A phenylalanine sits in a loop of the target, a DUF3224 domain-containing protein from Eubacteriales, with a glycine on one side and a leucine on the other. The second helix of a 63-residue minibinder lies against this loop and the surface beside it. Nothing here has been assayed: all structures and effects on binding are model predictions.

Target sequence: MDGTFHVTLGTPIGPQRGTITFVDNNGSLSGTIRAMGETNDFTGSSNGNTFRISGVLNAGFLRIRYTAQGTVSGNTLRGTATTSAGVFQMSGTKTG

Starting binder: MSKEEKAEIIEEIIKELEKILKELKEALKNAGNNSEIKRKLKKAIFSTSLLIAALKNEKKKLQ

Here is the predicted structure of the unmutated complex.
């Protein structure tokens, strides 16, 4: 599941863009999310085309914990992010 | 403190945050060409909106 994806997250104030970079080591995922001028690490796991990751995102003055899960099929990423502020839909395409 | 009293306090906080969010959006509208100020305002708007959503979810748990 190694790769970088340009992603969009559906939020109450509209779509928010960012990038996710996965590093897959035999099902052990790590990587970064870059959004809003911030870079945030995550950890997780993969199983076939599925992923489940968790981390803390700096959203300005708010630090918010999330768990995200979904699938990568070809160049397409789809999933959801679950937070205390709600469940948000996520989609993306591979850029490299 | 009762569930009703907690929910009322949360609702008051939400109302103040919604007022703050409105003011932030107006400030962004008036920021002109200053990209650094715009970036900071966009971050504050996003944070405030997420905090409002989280508080609404917390209030729902009390009802």
């Amino acid at each position: 599941m190694d790769g970088t994806f340009h992603v969009t997250l559906g939020t109450p104030i509209g779509p928010q863009r960012g990038t996710i970079t996965f590093v897959d080591n035999n099902g052990s995922l790590s990587g970064t999310i870059r959004a809003m001028g911030e870079t945030n690490d995550f950890t997780g796991s993969s199983n076939g085309n599925t992923f489940r990751i968790s981390g803390v995102l700096n959203a300005g003055f708010l630090r918010i914990r999330y768990t995200a899960q979904g699938t990568v099929s070809g160049n397409t990423l789809r999933g959801t992010a679950t937070t205390s502020a709600g469940v948000f839909q996520m989609s993306g395409t591979k850029t490299g | 403190m009762s569930k009703e009293e907690k929910a009322e306090i949360i609702e008051e906080i939400i109302k103040e945050l919604e007022k703050i969010l409105k003011e932030l959006k107006e400030a962004l509208k008036n920021a002109g060409n200053n990209s650094e100020i715009k970036r900071k305002l966009k971050k504050a708007i996003f944070s405030t909106s997420l905090l409002i959503a989280a508080l609404k979810n917390e209030k729902k748990k009390l009802q």

Substitutions are always in the binder, and each design is compared with the parent sequence, the best one so far.

## Design 1: S47V and L50E

Binder S47 hydrogen-bonds to the backbone of target A59, G60 and F61 and rests against F61, while L50 lies on target L62, A85 and F88. Here's what the pair does to this binder: it sharply lowers predicted affinity. No reliable bound pose emerges. A charge in a hydrophobic patch and a branched side chain against the loop are both plausible causes.

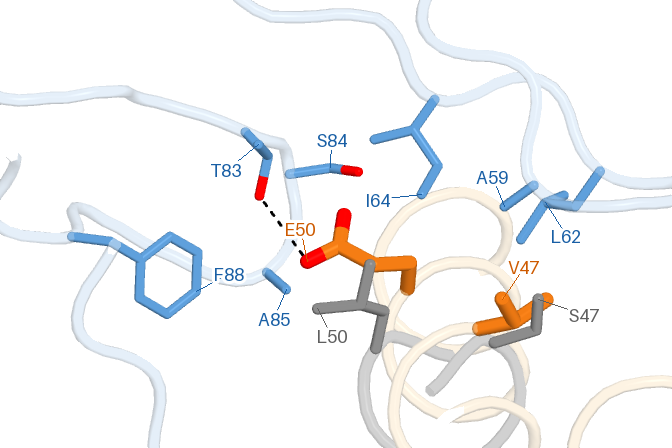
L50E and S47V, with old side chains gray and new ones orange, near target A59, L62, A85 and F88 in blue. The close-ups each come from a single predicted structure, whose polar contacts are dashed; the text follows the consensus of the predictions, so the two can differ.

## Design 2: K43A and T48V

Binder K43 forms a salt bridge with target E38, hydrogen-bonds to the M36 backbone and leans on M36 and G60; T48 only grazes target F61. The pair appears to impair modelled binding. V48 gains contact with F61, but A43 hardly reaches the target, and binder S47 loses its bond to G60. Losing the lysine's interactions is the likelier cost, though it is not isolated.

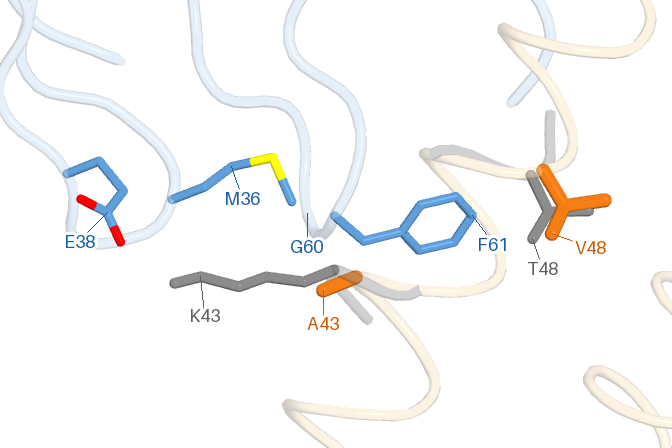
K43A and T48V beside target M36, E38, G60 and F61.

## Design 3: S47I and L50S

Binder S47 again gives up its hydrogen-bonding hydroxyl at the target's F61 loop, and L50 is replaced over target L62, A85 and F88. S47I with L50S — predicted call: far worse. The model cannot place the binder with confidence. Isoleucine may crowd the loop, and serine is probably too small and polar to cover the leucine's patch.

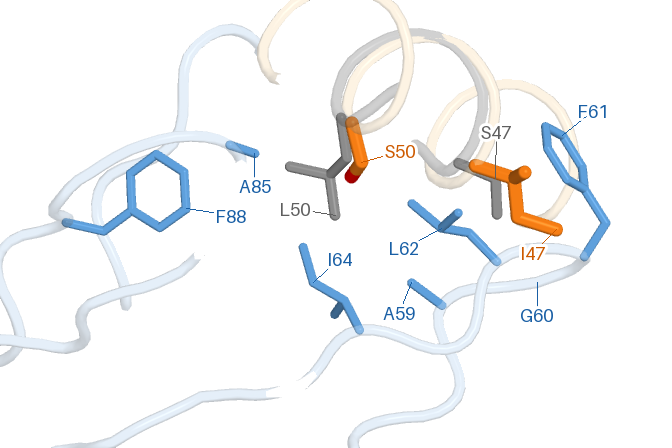
S47I and L50S laid onto the parent's pose, near target G60, F61, L62 and F88.

## Design 4: K42R

Binder K42 just brushes target M36. Status of K42R: predicted affinity about level with the parent sequence. The arginine finds no lasting contact, so exchanging positive side chains at this edge seems to matter little. The starting binder remains the parent.

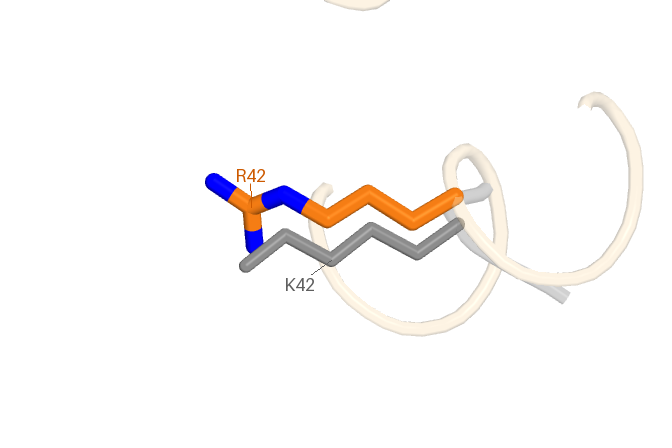
K42R, with no target residue near enough to draw.

## Design 5: R39M and S47G

Binder R39 has no stable partner on the target, while S47 bonds to the backbone of the F61 loop. Here's what these substitutions do: they raise predicted affinity. M39 settles on target M36, G47 lightly touches target A59, F61 and L62, and binder F46 now also reaches target L57.

The serine's hydrogen bonds are evidently dispensable here. Added hydrophobic contact may help, as may a closer fit with no side chain at 47, but the two cannot be separated. Both are carried forward.

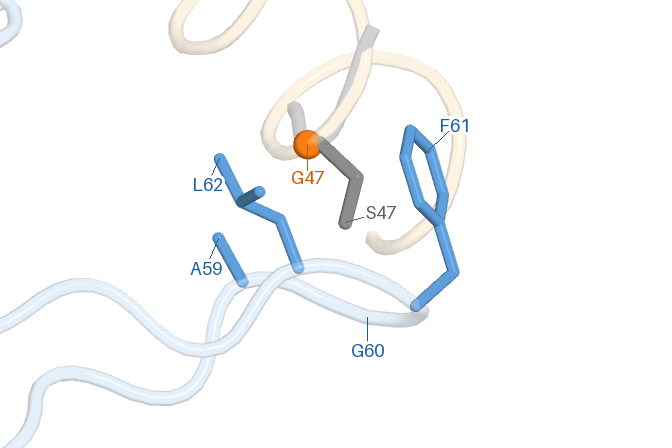
S47G against target A59, G60, F61 and L62.

## Design 6: K43E and L51M

Binder K43 pairs with target E38 and rests on M36 and G60; L51 contacts target F61. The pair appears to impair computed binding severely. No dependable pose remains. Glutamate at 43 would turn a salt bridge into repulsion, a likely explanation, although L51M may contribute.

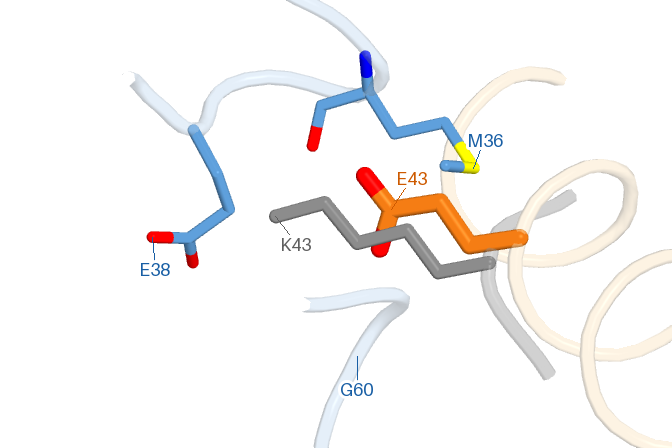
K43E near target M36, E38 and G60.

## Design 7: F46K

Binder F46 spreads across target T11, I13, M36, L57 and A59. F46K — predicted call: much worse. The binder no longer has a well-defined placement. This single substitution suggests that the largely nonpolar surface under position 46 cannot compensate for burying a charge.

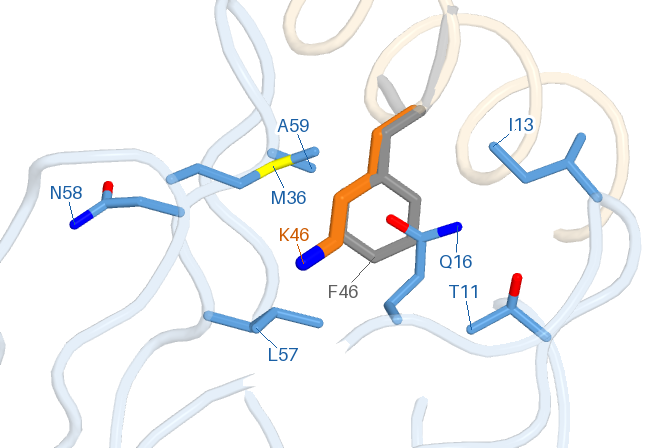
F46K laid onto the parent's pose, among target T11, I13, M36, L57 and A59.

## Design 8: A44N and F46M

Binder A44 scarcely meets target F61, and F46 covers the patch around target I13 and M36. Status of the pair: predicted affinity improved over the parent sequence. N44 hydrogen-bonds to the F61 backbone, M46 lies on target T11, I13, Q16, M36 and A59, and binder L50 picks up target I64.

Position 46 therefore seems not to need an aromatic ring. The gain could come from the new hydrogen bond, from methionine's flexible fit, or from both. Both substitutions join the parent sequence.

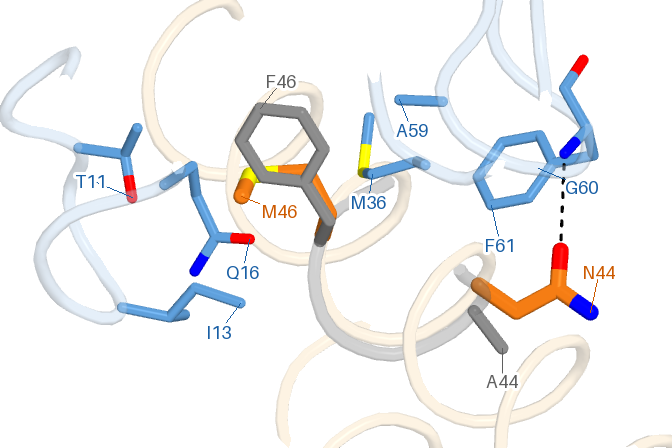
F46M and A44N with target I13, Q16, M36 and F61.

## Design 9: K42R and N57R

Binder K42 makes no persistent contact, and N57 hydrogen-bonds to the backbone of target S84. Here's what the two arginines do: they leave predicted affinity essentially unchanged. R42 skims target M36. R57 keeps the S84 bond and adds contact with target A85 and G86, while binder A54 loses S84. These changes may offset each other, and neither substitution is kept.

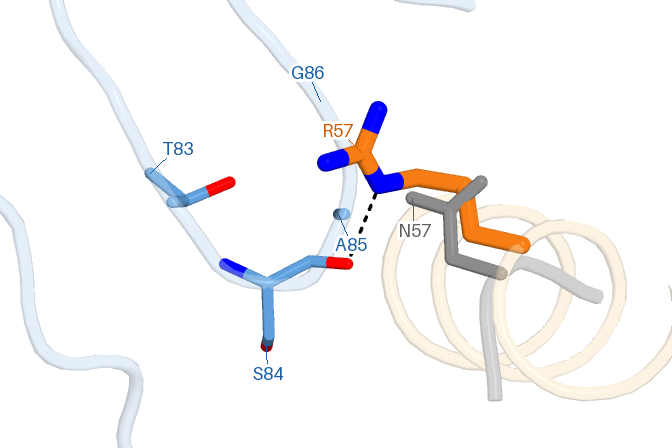
N57R beside target T83, S84, A85 and G86.

## Design 10: M46I and L50Y

Binder M46 occupies the patch around target I13 and M36, and L50 contacts target P12, L62, I64, A85 and F88. The pair appears to weaken predicted binding greatly. There is no trustworthy pose to inspect. Tyrosine may be too bulky for the leucine's pocket, and isoleucine's branching near the backbone may fit poorly at 46.

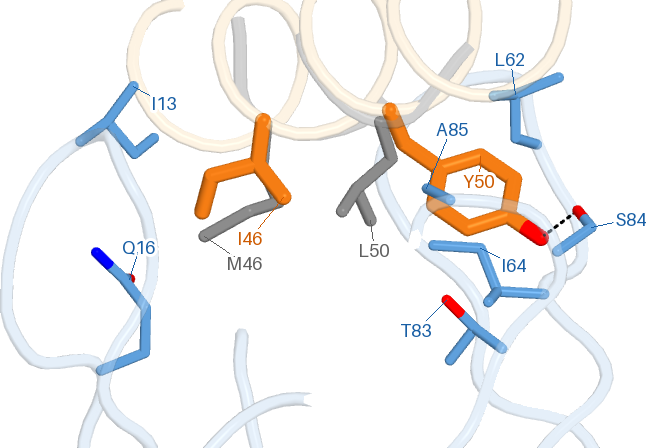
L50Y and M46I near target I13, Q16, L62, I64 and A85.

## Design 11: T48A

Binder T48 makes only glancing contact with target F61. T48A — predicted call: better. A48 now sits against F61, as does binder N44, and binder L51 gains target L62. The smaller side chain probably lets the helix nestle against the loop, and alanine also favors helix formation more than threonine does. T48A is carried forward.

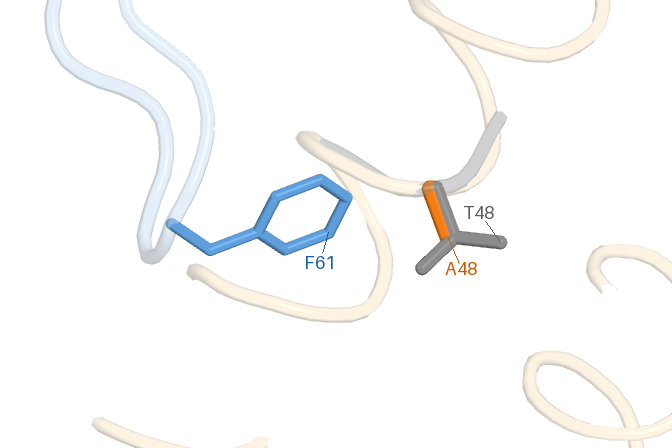
T48A next to target F61.

## Design 12: K43P and S49N

Binder K43 contacts target M36, forms the salt bridge with E38 and shares a backbone-to-backbone hydrogen bond with G60; S49 grazes target I13. Status of the pair: predicted affinity greatly diminished versus the parent sequence. P43 retains M36 and the G60 bond but loses E38, and N49 rests on I13. Elsewhere, binder M39 loses target M36 and binder L50 loses target P12. The missing salt bridge and proline's strain on the helix are plausible causes, though S49N is not ruled out.

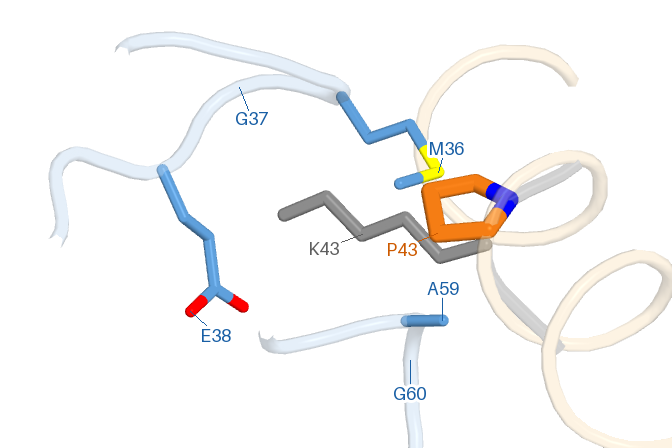
K43P near target M36, G37, E38 and G60.

## Design 13: M46L and N57R

Binder M46 touches target T11, I13, Q16, M36 and A59, and N57 bonds to the target's S84 backbone. The pair appears to have little effect on modelled binding. L46 keeps all those partners except Q16, and R57 again adds target A85 and G86, while binder K43 loses its backbone bond to G60. Leucine seems an adequate hydrophobic stand-in, but the parent sequence stays.

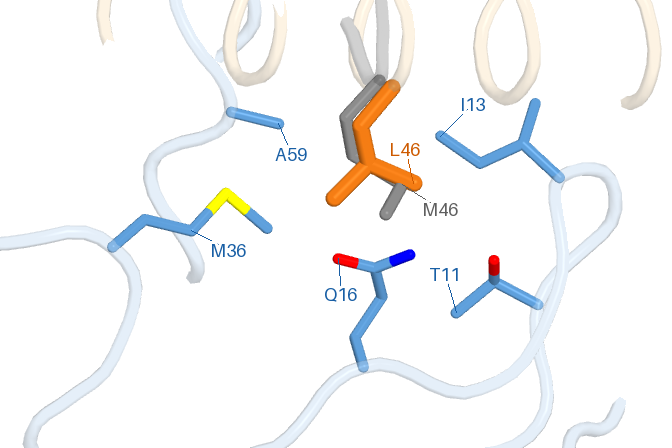
M46L among target T11, I13, Q16, M36 and A59.

## Design 14: K38R

Binder K38 has no consistent contact with the target. K38R — predicted call: no real difference. The arginine finds no partner either, as might be expected of a conservative change outside the interface, and it is not kept.

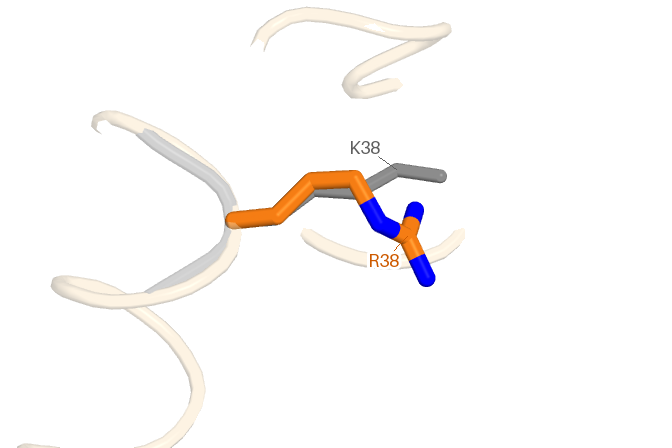
K38R, with no target residue in drawing range.

## Design 15: M46L

Binder M46, on target T11, I13, Q16, M36 and A59, now changes alone. Here's what M46L does: it keeps predicted affinity about the same. L46 holds T11, I13 and A59 but not Q16 or M36, and the backbone bond between binder K43 and target G60 again disappears. Hydrophobic coverage probably matters more here than the exact set of partners. Methionine stays.

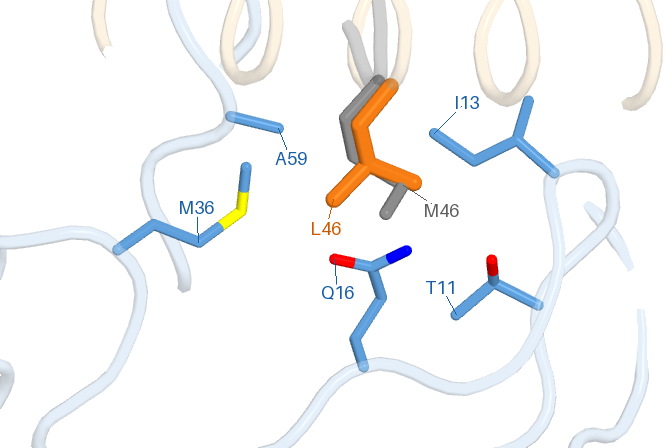
The single substitution M46L with target T11, I13, Q16, M36 and A59.

## Design 16: L50M and A54L

Binder L50 lies on target P12, L62, A85 and F88, and A54 on target S84 and A85. Status of the pair: predicted affinity diminished versus the parent sequence. M50 keeps A85 and F88 but trades P12 and L62 for target L57 and I64. L54 gains no new partners, and binder L51 loses L62. Methionine may fit the pocket less well, or the extra bulk at 54 may lift the helix.

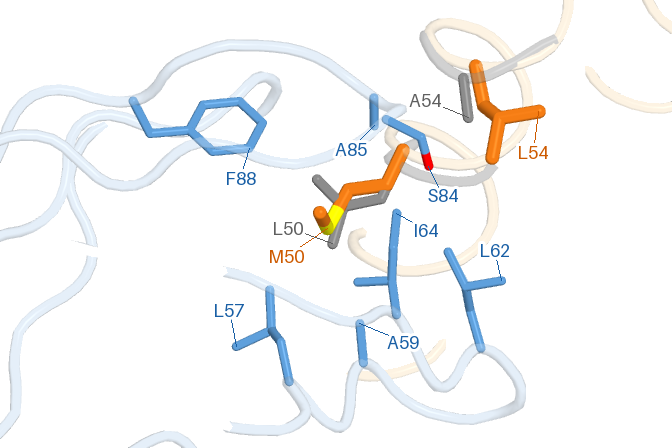
L50M and A54L near target L57, L62, I64, S84, A85 and F88.

## The final binder

The best sequence is design 11, which carries R39M, A44N, F46M, S47G and T48A. It is predicted to bind far better than the starting binder, and its interface is modelled with confidence.

Final sequence: MSKEEKAEIIEEIIKELEKILKELKEALKNAGNNSEIKMKLKKNIMGASLLIAALKNEKKKLQ

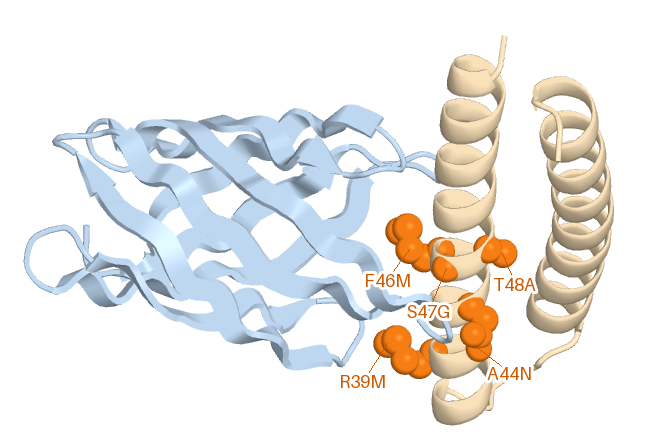
The final complex, with the target pale blue, the binder pale orange and side chains that differ from the start as orange spheres.

## What this target wants

The predictions favor a helix with hydrophobic anchors at binder positions 46 and 50. At 46, methionine or leucine suits the surface around target T11, I13 and A59, while lysine is strongly disfavored. At 50, leucine is the best-supported choice for target L62, A85 and F88. Every design replacing it fares worse, although each also carries a second substitution.

Along the target's F61 loop, the favored combination is small residues at binder 47 and 48, glycine and alanine, with asparagine at 44 to bond to the loop backbone and leucine at 51 against F61 and L62. Of these, only the alanine's benefit is shown in isolation. Lysine at binder 43 pairs with target E38, and methionine at 39 covers target M36. At the other end, binder A53 and A54 lie on target A85, and asparagine or arginine at 57 bonds to the S84 backbone.

The predictions argue against charge at either anchor, with weaker evidence from paired substitutions against branched side chains at 47, extra bulk at 54, and alanine, glutamate or proline at 43. Exchanging lysine for arginine at binder 38 or 42 offers no predicted gain.